# Fitting a minibinder to a DUF2203 family protein

A leucine juts from a helix otherwise rich in acidic side chains, offering a hydrophobic foothold on the target, a DUF2203 family protein from Gammaproteobacteria. A 92-residue minibinder faces this site with its first and fourth helices.

Target sequence: MKLILDSSTFNDLQARFTAEIVTRIKIKLQEAAIESDRLEDLTAEIALSIAGVIDDLAGIDSDGVEVHPYLTFRTDDETLLHWGENAYTHEQVYGAMRKLFQRSP

Starting binder: SAEERRRRRQRRREELLDIFKVFDRLALSGRMNAEALAAFDVSGFSPEARAVHDEVVRLVGDALANGSRDFSAAYRVFAEAFGPVAEEEELD

A model of the two together, with the target as the first chain:
């Protein structure tokens, strides 16, 4: 298993990964009958909070055990892509929200 | 210069992240109040980061004044603030 630094490819995969998460949050809120006028804000809130966990921003300490997530993407049986430091999943949420909710500036 | 723009962008990115971490931890702990968030010192931060901090403090304060702990509008402000940073980086 090789760990490869390729920030451009990583960012593309991360954007797709983030979009999937955001979509699933929206769908589940709709299934729970969350009203349309609150749907976008709640989707953003949950997505950004989870992205923060993925990006190691939460300061996870479970019974004295620190958890430091480090996002990678497997591209084949022997290769993992990484960003080098912490992933910036939280920065991908805005783009995913725009696409999913068809926001225009 | 391109290097100066990158350093300024990276600093702003880190400043926004510092503010978000304080906000998110307070929100999740159930200990959010506008004064606690306002006390986080942003005086040395970029104008853009200070503006985000001000807006989030206002949104939190408004929600709490109405008896609400729904901070989703503040989360949306952060999401919108983080997005342009990534877009600017791609342009350089």
């Amino acid at each position: 298993m090789k760990l490869i630094l390729d920030s451009s490819t990583f960012n593309d995969l991360q954007a797709r990964f983030t979009a999937e998460i955001v979509t699933r949050i929206k769908i589940k809120l709709q299934e729970a009958a969350i009203e349309s006028d609150r749907l976008e804000d709640l989707t953003a809130e949950i997505a950004l909070s989870i992205a923060g966990v993925i990006d190691d921003l939460a300061g996870i300490d479970s019974d004295g055990v620190e958890v430091h997530p480090y996002l990678t993407f497997r591209t084949d049986d022997e290769t993992l892509l990484h960003w080098g430091e912490n992933a910036y999943t939280h920065e991908q949420v805005y783009g995913a929200m725009r696409k999913l909710f068809q926001r225009s500036p | 210069s391109a290097e100066e723009r990158r350093r300024r962008r990276q600093r702003r990115r880190e400043e926004l992240l510092d503010i978000f971490k304080v906000f998110d931890r307070l929100a999740l702990s159930g200990r959010m109040n506008a004064e606690a968030l306002a006390a986080f010192d942003v005086s040395g931060f970029s104008p853009e980061a200070r503006a985000v901090h001000d807006e989030v403090v206002r949104l939190v304060g408004d929600a709490l004044a109405n008896g609400s702990r729904d901070f989703s509008a503040a989360y949306r402000v952060f999401a919108e603030a983080f997005g342009p940073v990534a877009e600017e980086e791609e342009l350089d």

All structures and binding outcomes here are computational estimates, and none has been measured. Each round makes one or more replacements in the reference, meaning the best binder design so far, and is judged against it.

## Around target Leu48 and Ser49

Round 1. What follows from changing aspartate 24 to glutamate in the binder's first helix?

Result: The replacement is predicted to be advantageous and enters the reference. Asp24 only grazes target Ser49, whereas Glu24 rests against it and forms a hydrogen bond. The extra methylene probably brings the same acidic group within reach of the hydroxyl.

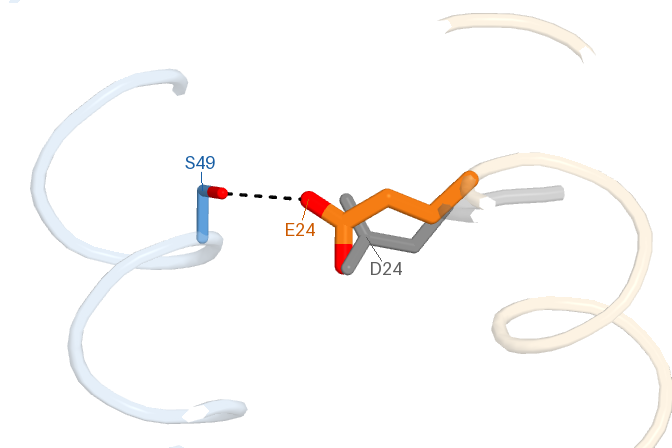
Aspartate 24 to glutamate beside target Ser49, with the old side chain gray, the new one orange and the target blue. Each close-up shows one of several predicted models, with close polar atoms joined by dashes; the description keeps to bonds found in a majority of the models.

Round 2. How does tyrosine 75 to arginine, in the fourth helix, fare?

Result: It comes out far behind in the prediction, so Tyr75 stays. The tyrosine lies across target Glu45, Leu48 and Ser49, while the variant cannot be placed reliably. A flexible, charged chain seems a poor substitute for that broad ring.

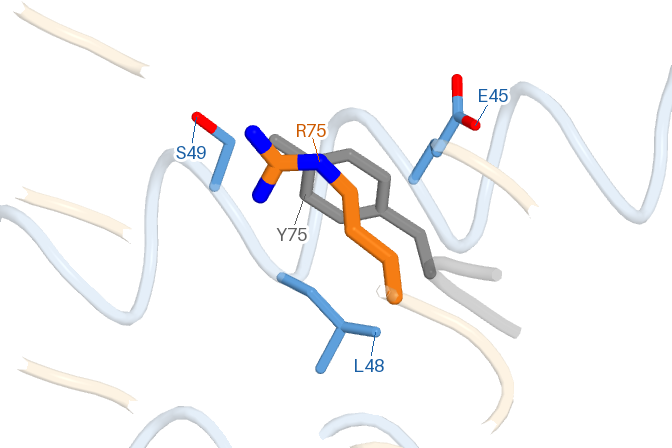
Tyrosine 75 to arginine, with target Glu45, Leu48 and Ser49.

Round 3. What does phenylalanine 20 to methionine do in the first helix?

Result: The variant is expected to be a much weaker binder and is dropped. Phe20 presses against target Leu48; with methionine, no dependable binding arrangement emerges. Both are hydrophobic, suggesting that the ring's shape and rigidity also matter.

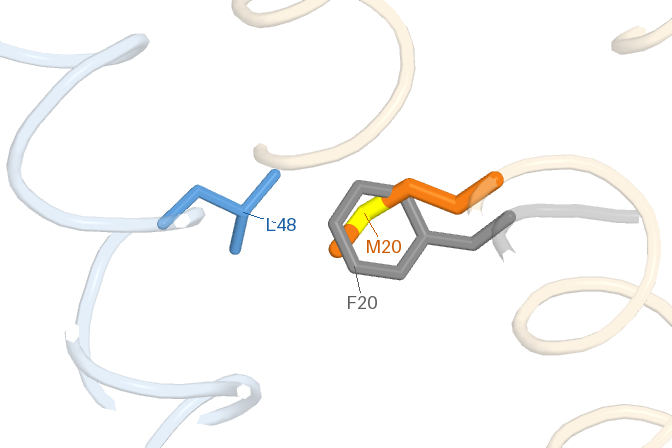
Phenylalanine 20 to methionine, beside target Leu48.

Round 4. Further along that helix, what is the effect of arginine 25 to glycine?

Result: It is predicted to be tolerated, without gain, and the reference stands. Although Arg25 hydrogen-bonds to the backbone of target Leu57 in the starting model, it has no lasting contact in the reference. Neither does glycine, so little appears to be lost.

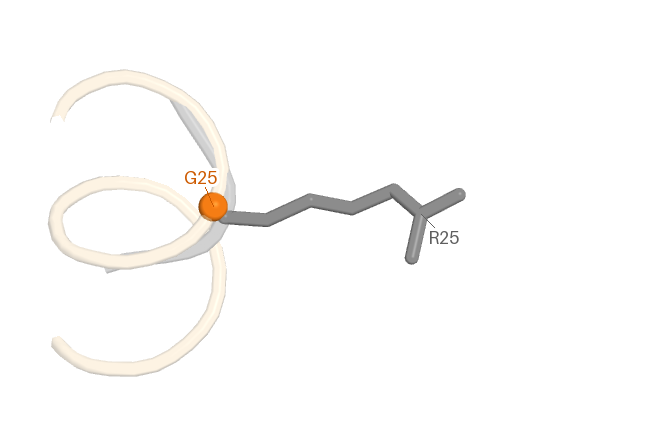
Arginine 25 to glycine, with no target residue near enough to draw.

## The acidic patch and the Leu57 loop

Round 5. What happens when arginine 76 to tryptophan accompanies valine 85 to isoleucine in the fourth helix?

Result: The pair comes out ahead in the prediction, and both are carried forward. Arg76 forms salt bridges with target Glu40 and Asp41. Trp76 instead lies against both, hydrogen-bonds to Asp41 and reaches target Ala44, Tyr94 and Met97. Position 85 touches target Glu91 either way, while binder Ser72 loses contact with target Leu42. The indole's wider coverage plausibly outweighs the lost salt bridges, but neither replacement is tested alone.

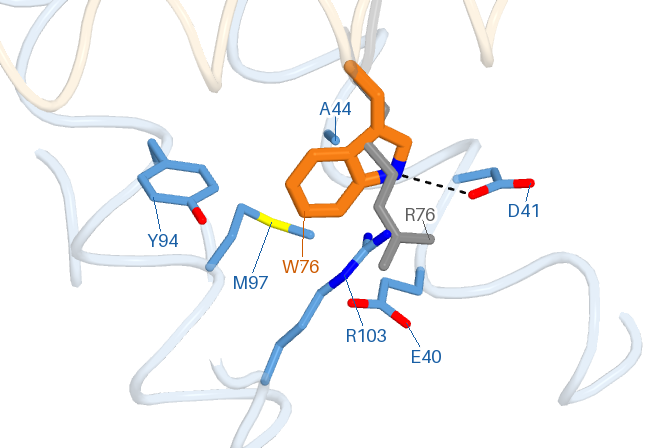
Arginine 76 to tryptophan among target Glu40, Asp41, Ala44, Tyr94, Met97 and Arg103.

Round 6. One helical turn away, how does serine 72 to phenylalanine compare?

Result: This replacement is predicted to be severely damaging, and Ser72 remains. Serine fits against target Asp41 and Glu45, but phenylalanine keeps only Asp41. A bulky nonpolar ring probably suits this acidic spot less than a small hydroxyl does.

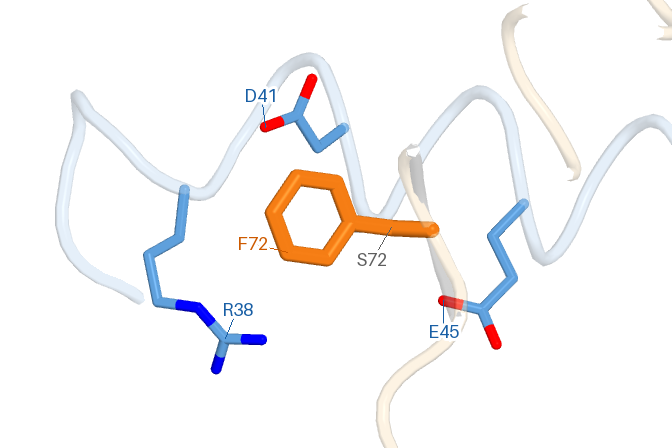
Serine 72 to phenylalanine, with target Arg38, Asp41 and Glu45.

Round 7. Back in the first helix, what comes of leucine 17 to valine?

Result: The variant is expected to be a stronger binder and becomes the reference. Leu17 contacts target Leu57 and His90, whereas Val17 contacts only Leu57. The smaller side chain may let the surfaces settle together, though the contacts alone do not explain the gain.

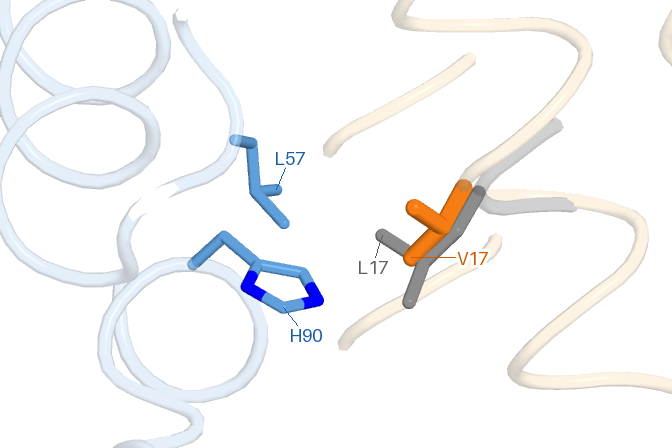
Leucine 17 to valine, near target Leu57 and His90.

Round 8. How does the binder respond to glutamine 10 to arginine, valine 17 to lysine, phenylalanine 20 to leucine and isoleucine 85 to valine together?

Result: The prediction puts this set far behind, and none is kept. In the reference, Gln10 skims target Glu85 and Tyr88, while Val17, Phe20 and Ile85 meet target Leu57, Leu48 and Glu91, respectively. The variant's placement is too uncertain to assign contacts. Putting charge beside a leucine and removing a ring are plausible causes, but cannot be separated.

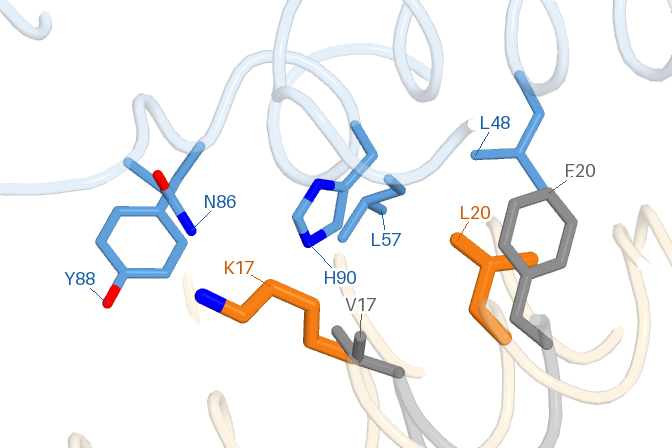
Valine 17 to lysine and phenylalanine 20 to leucine, with target Leu48, Leu57, Asn86, Tyr88 and His90.

## Target Tyr88, Glu91 and their surroundings

Round 9. What does arginine 13 to phenylalanine, in the first helix, bring?

Result: A much weaker binder is expected, so Arg13 stays. Arginine leans on target Tyr88 and forms a salt bridge with target Glu91; the variant yields no trustworthy complex. Phenylalanine could in principle pack against tyrosine, but cannot supply the charge pairing.

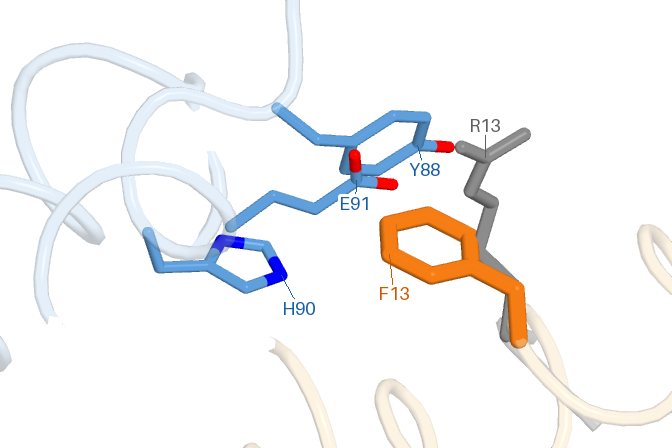
Arginine 13 to phenylalanine, with target Tyr88, His90 and Glu91.

Round 10. How does a charge reversal in the fourth helix, glutamate 80 to arginine, turn out?

Result: It comes out about level in the prediction and is not adopted. Both side chains rest on target Tyr94, suggesting that this contact depends on their methylene stems more than on their charge.

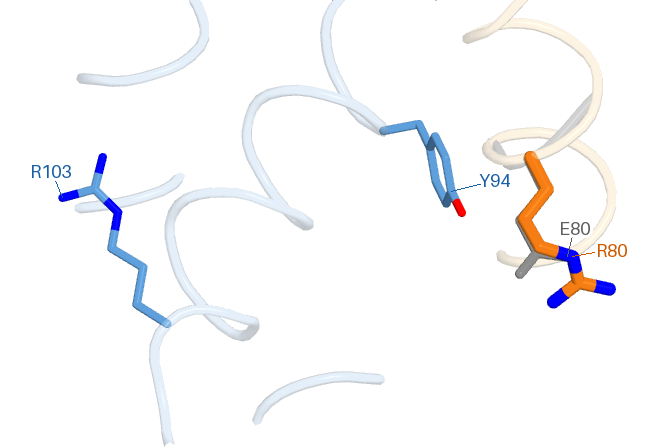
Glutamate 80 to arginine, near target Tyr94 and Arg103.

Round 11. What about arginine 13 to lysine with phenylalanine 78 to serine?

Result: Together they are predicted to be highly damaging and are discarded. Arg13 engages target Tyr88 and Glu91, and Phe78, in the fourth helix, just brushes target Leu48. The variant has no reliable docking position. Lysine may lack arginine's geometry, or serine may loosen the binder's own packing; this round cannot tell which.

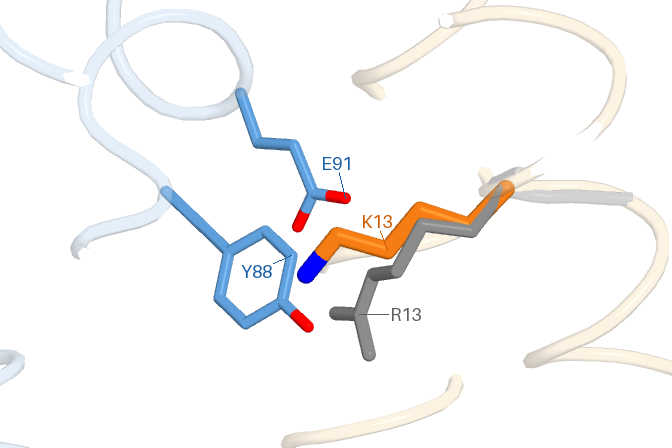
Arginine 13 to lysine, overlaid on the reference pose beside target Tyr88 and Glu91.

Round 12. Near the binder's C terminus, what is the effect of glutamate 90 to alanine?

Result: The replacement is predicted to be tolerated, leaving the reference as it is. Glu90 scarcely reaches target Asn11, and alanine makes no consistent contact, as befits a peripheral position. Binder Tyr75 also loses contact with target Ser49, at no evident cost.

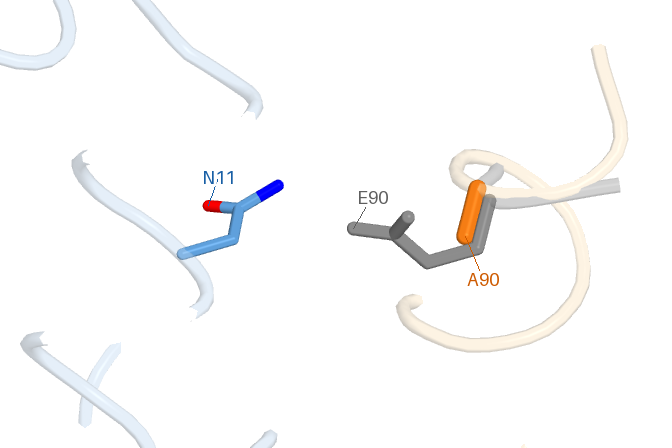
Glutamate 90 to alanine, beside target Asn11.

## Across the site from target Ser49 to Tyr94

Round 13. Where does glutamate 24 to lysine leave the design?

Result: It falls far behind in the prediction, and Glu24 is retained. Glutamate hydrogen-bonds to target Ser49, whereas the lysine variant cannot be positioned with confidence. Lysine has length but cannot accept a hydrogen bond when charged, so both reach and chemistry probably count.

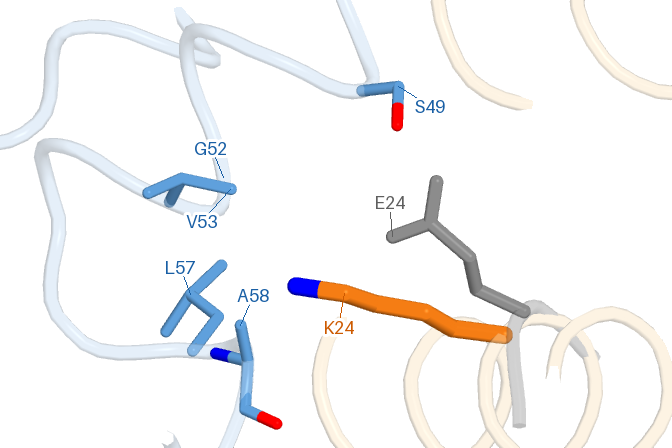
Glutamate 24 to lysine, overlaid on the reference pose with target Ser49, Gly52, Val53, Leu57 and Ala58.

Round 14. What is the joint effect of valine 17 to serine, glutamate 24 to glutamine, alanine 79 to glycine and phenylalanine 82 to tyrosine?

Result: This variant is expected to be a far weaker binder and is set aside. Val17 and Glu24 meet target Leu57 and Ser49. In the fourth helix, Ala79 lightly touches target Leu48, Val93 and Tyr94, and Phe82 nestles among target Leu48, His90 and Glu91. No credible arrangement emerges for the variant. Added polarity or glycine's flexibility could contribute, but no single replacement can be blamed.

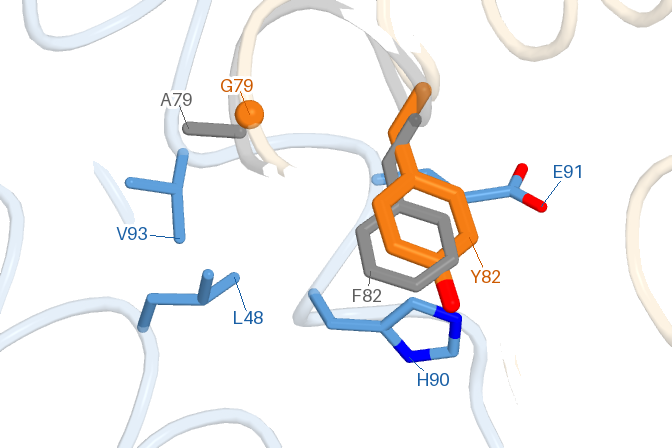
Phenylalanine 82 to tyrosine and alanine 79 to glycine, overlaid on the reference pose with target Leu48, His90, Glu91 and Val93.

Round 15. How do alanine 74 to glycine and phenylalanine 78 to leucine fare in the fourth helix?

Result: They are predicted to be tolerated, and the reference is unchanged. Position 74 makes no regular target contact in either form, and Leu78 grazes target Leu48 as Phe78 does, so both seem marginal to the interface. Binder Ala79 gains packing against target Leu48 without clear benefit.

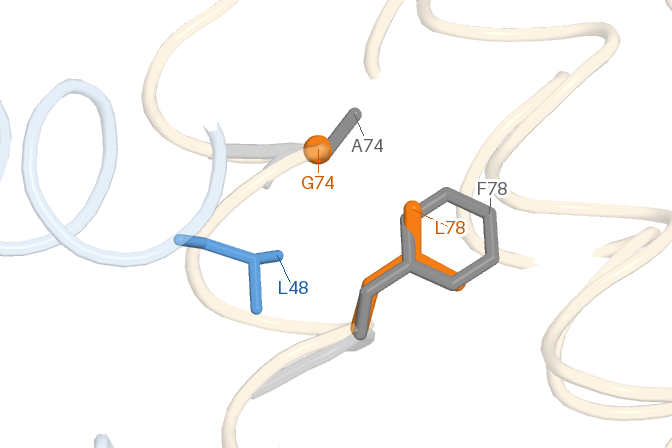
Phenylalanine 78 to leucine and alanine 74 to glycine, with target Leu48.

Round 16. What follows from glutamate 80 to aspartate?

Result: The variant comes out behind in the prediction and is not kept. Both residues touch target Tyr94, so the contacts offer no clear explanation. Since glutamate and arginine perform alike, aspartate's shorter stem or lower helix propensity may be responsible.

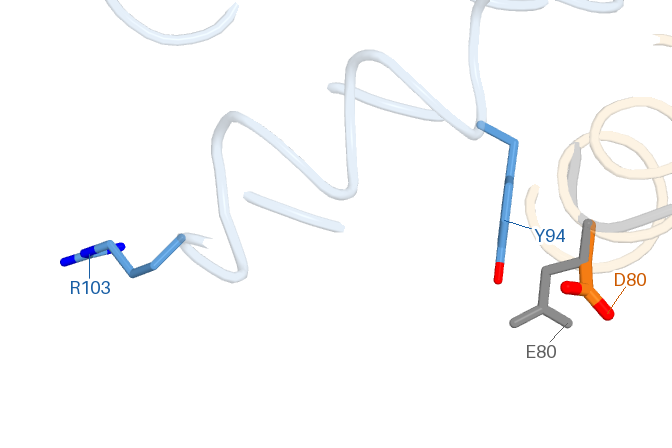
Glutamate 80 to aspartate, near target Tyr94 and Arg103.

Round 17. What happens with arginine 13 to histidine plus glutamate 89 to tyrosine?

Result: The pair is predicted to be strongly damaging, and the reference holds. His13 touches target Tyr88 and Glu91 and hydrogen-bonds to target His90 and Glu91, but the salt bridge disappears. Binder Gln10 gains a hydrogen bond to target Tyr88. Late in the fourth helix, Glu89 rests on target Trp83, near the like charge of target Glu91, while Tyr89 has no stable partner. The new hydrogen bonds apparently cannot offset the losses, though either replacement could be responsible.

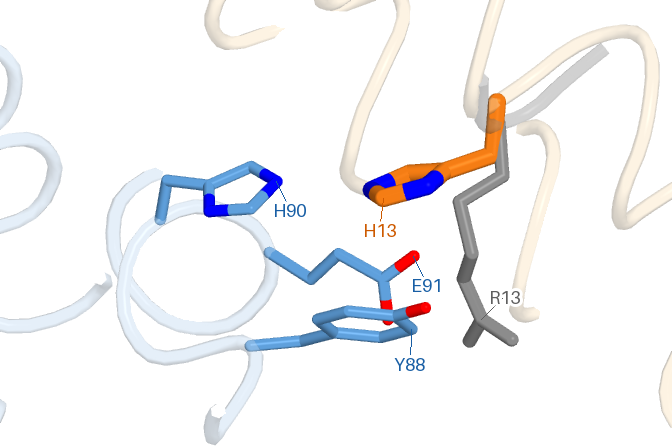
Arginine 13 to histidine, with target Tyr88, His90 and Glu91.

Round 18. How does the fourth helix take alanine 79 to aspartate, glutamate 80 to aspartate, phenylalanine 82 to tyrosine and glutamate 87 to tryptophan?

Result: The combination lands far behind in the prediction and is dropped. Ala79 and Phe82 face target Leu48 and nearby residues, Glu80 meets target Tyr94, and Glu87 skims target Arg98. The variant's contacts cannot be read reliably. Asp80 is already unfavorable alone, and a charge at position 79, in hydrophobic surroundings, may add to the cost.

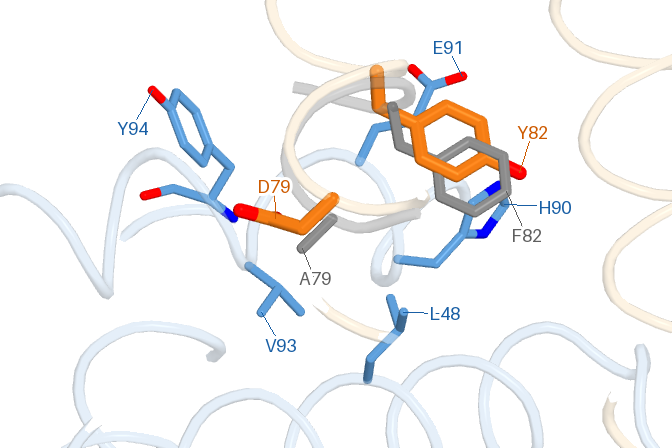
Phenylalanine 82 to tyrosine and alanine 79 to aspartate, overlaid on the reference pose with target Leu48, His90, Glu91, Val93 and Tyr94.

Round 19. In the same helix, what comes of phenylalanine 78 to leucine, glutamate 80 to arginine, glycine 83 to alanine and proline 84 to glutamine?

Result: A stronger binder is expected, and all four enter the reference. Position 78 still grazes target Leu48, position 80 still meets target Tyr94, and position 84 has no persistent partner. Gly83 only brushes target Glu91 and Tyr94, whereas Ala83 sits against Tyr94. Binder Ala79 settles onto target Leu48 and Tyr94, while binder Tyr75 loses target Ser49. Removing glycine and proline may steady the helix and improve packing, but neither replacement is isolated.

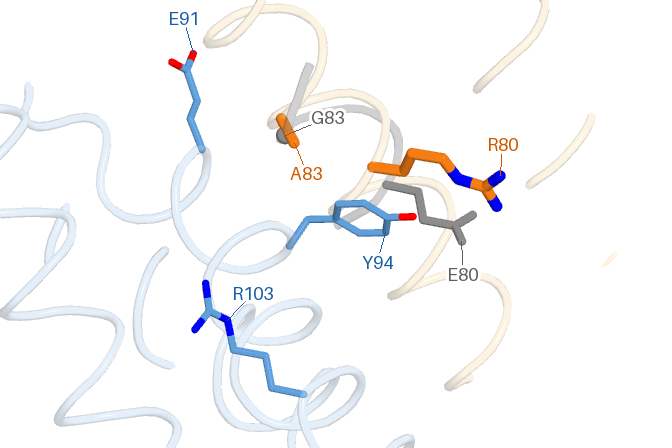
Glutamate 80 to arginine and glycine 83 to alanine, with target Glu91, Tyr94 and Arg103.

## The whole interface

The round 19 design is the best overall and comes out far ahead of the start in the prediction. It carries Val17, Glu24, Trp76, Leu78, Arg80, Ala83, Gln84 and Ile85.

Final binder: SAEERRRRRQRRREELVDIFKVFERLALSGRMNAEALAAFDVSGFSPEARAVHDEVVRLVGDALANGSRDFSAAYWVLARAFAQIAEEEELD

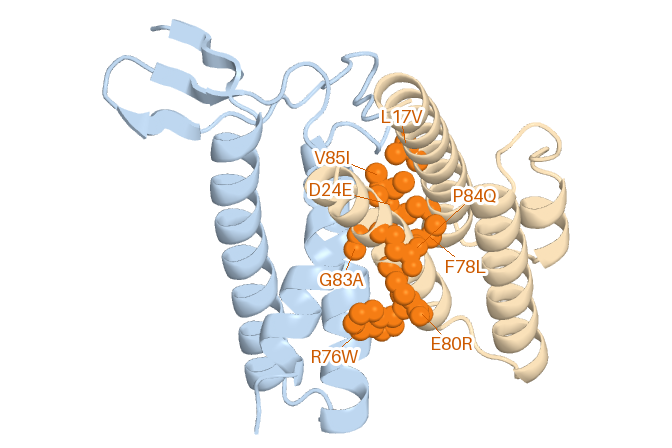
The final complex, with the target pale blue, the binder pale orange and side chains that differ from the start as orange spheres.

The predictions favor aromatic cover for target Leu48 from binder Phe20, Tyr75 and Phe82, although Phe82 is only replaced in combinations. They also favor a compact valine at position 17 against target Leu57. Around target Tyr94, the preferred design has tryptophan at 76, alanines at 79 and 83, and a long side chain of either charge at 80, in a helix without Gly83 or Pro84. Of these, only position 80 is tested alone.

At the polar edges, the predictions favor Arg13 pairing with target Glu91, Glu24 reaching target Ser49, and a small Ser72 beside target Asp41. They argue against giving up the rings at 20 and 75, or placing phenylalanine at 13 or 72, lysine at 24 or aspartate at 80.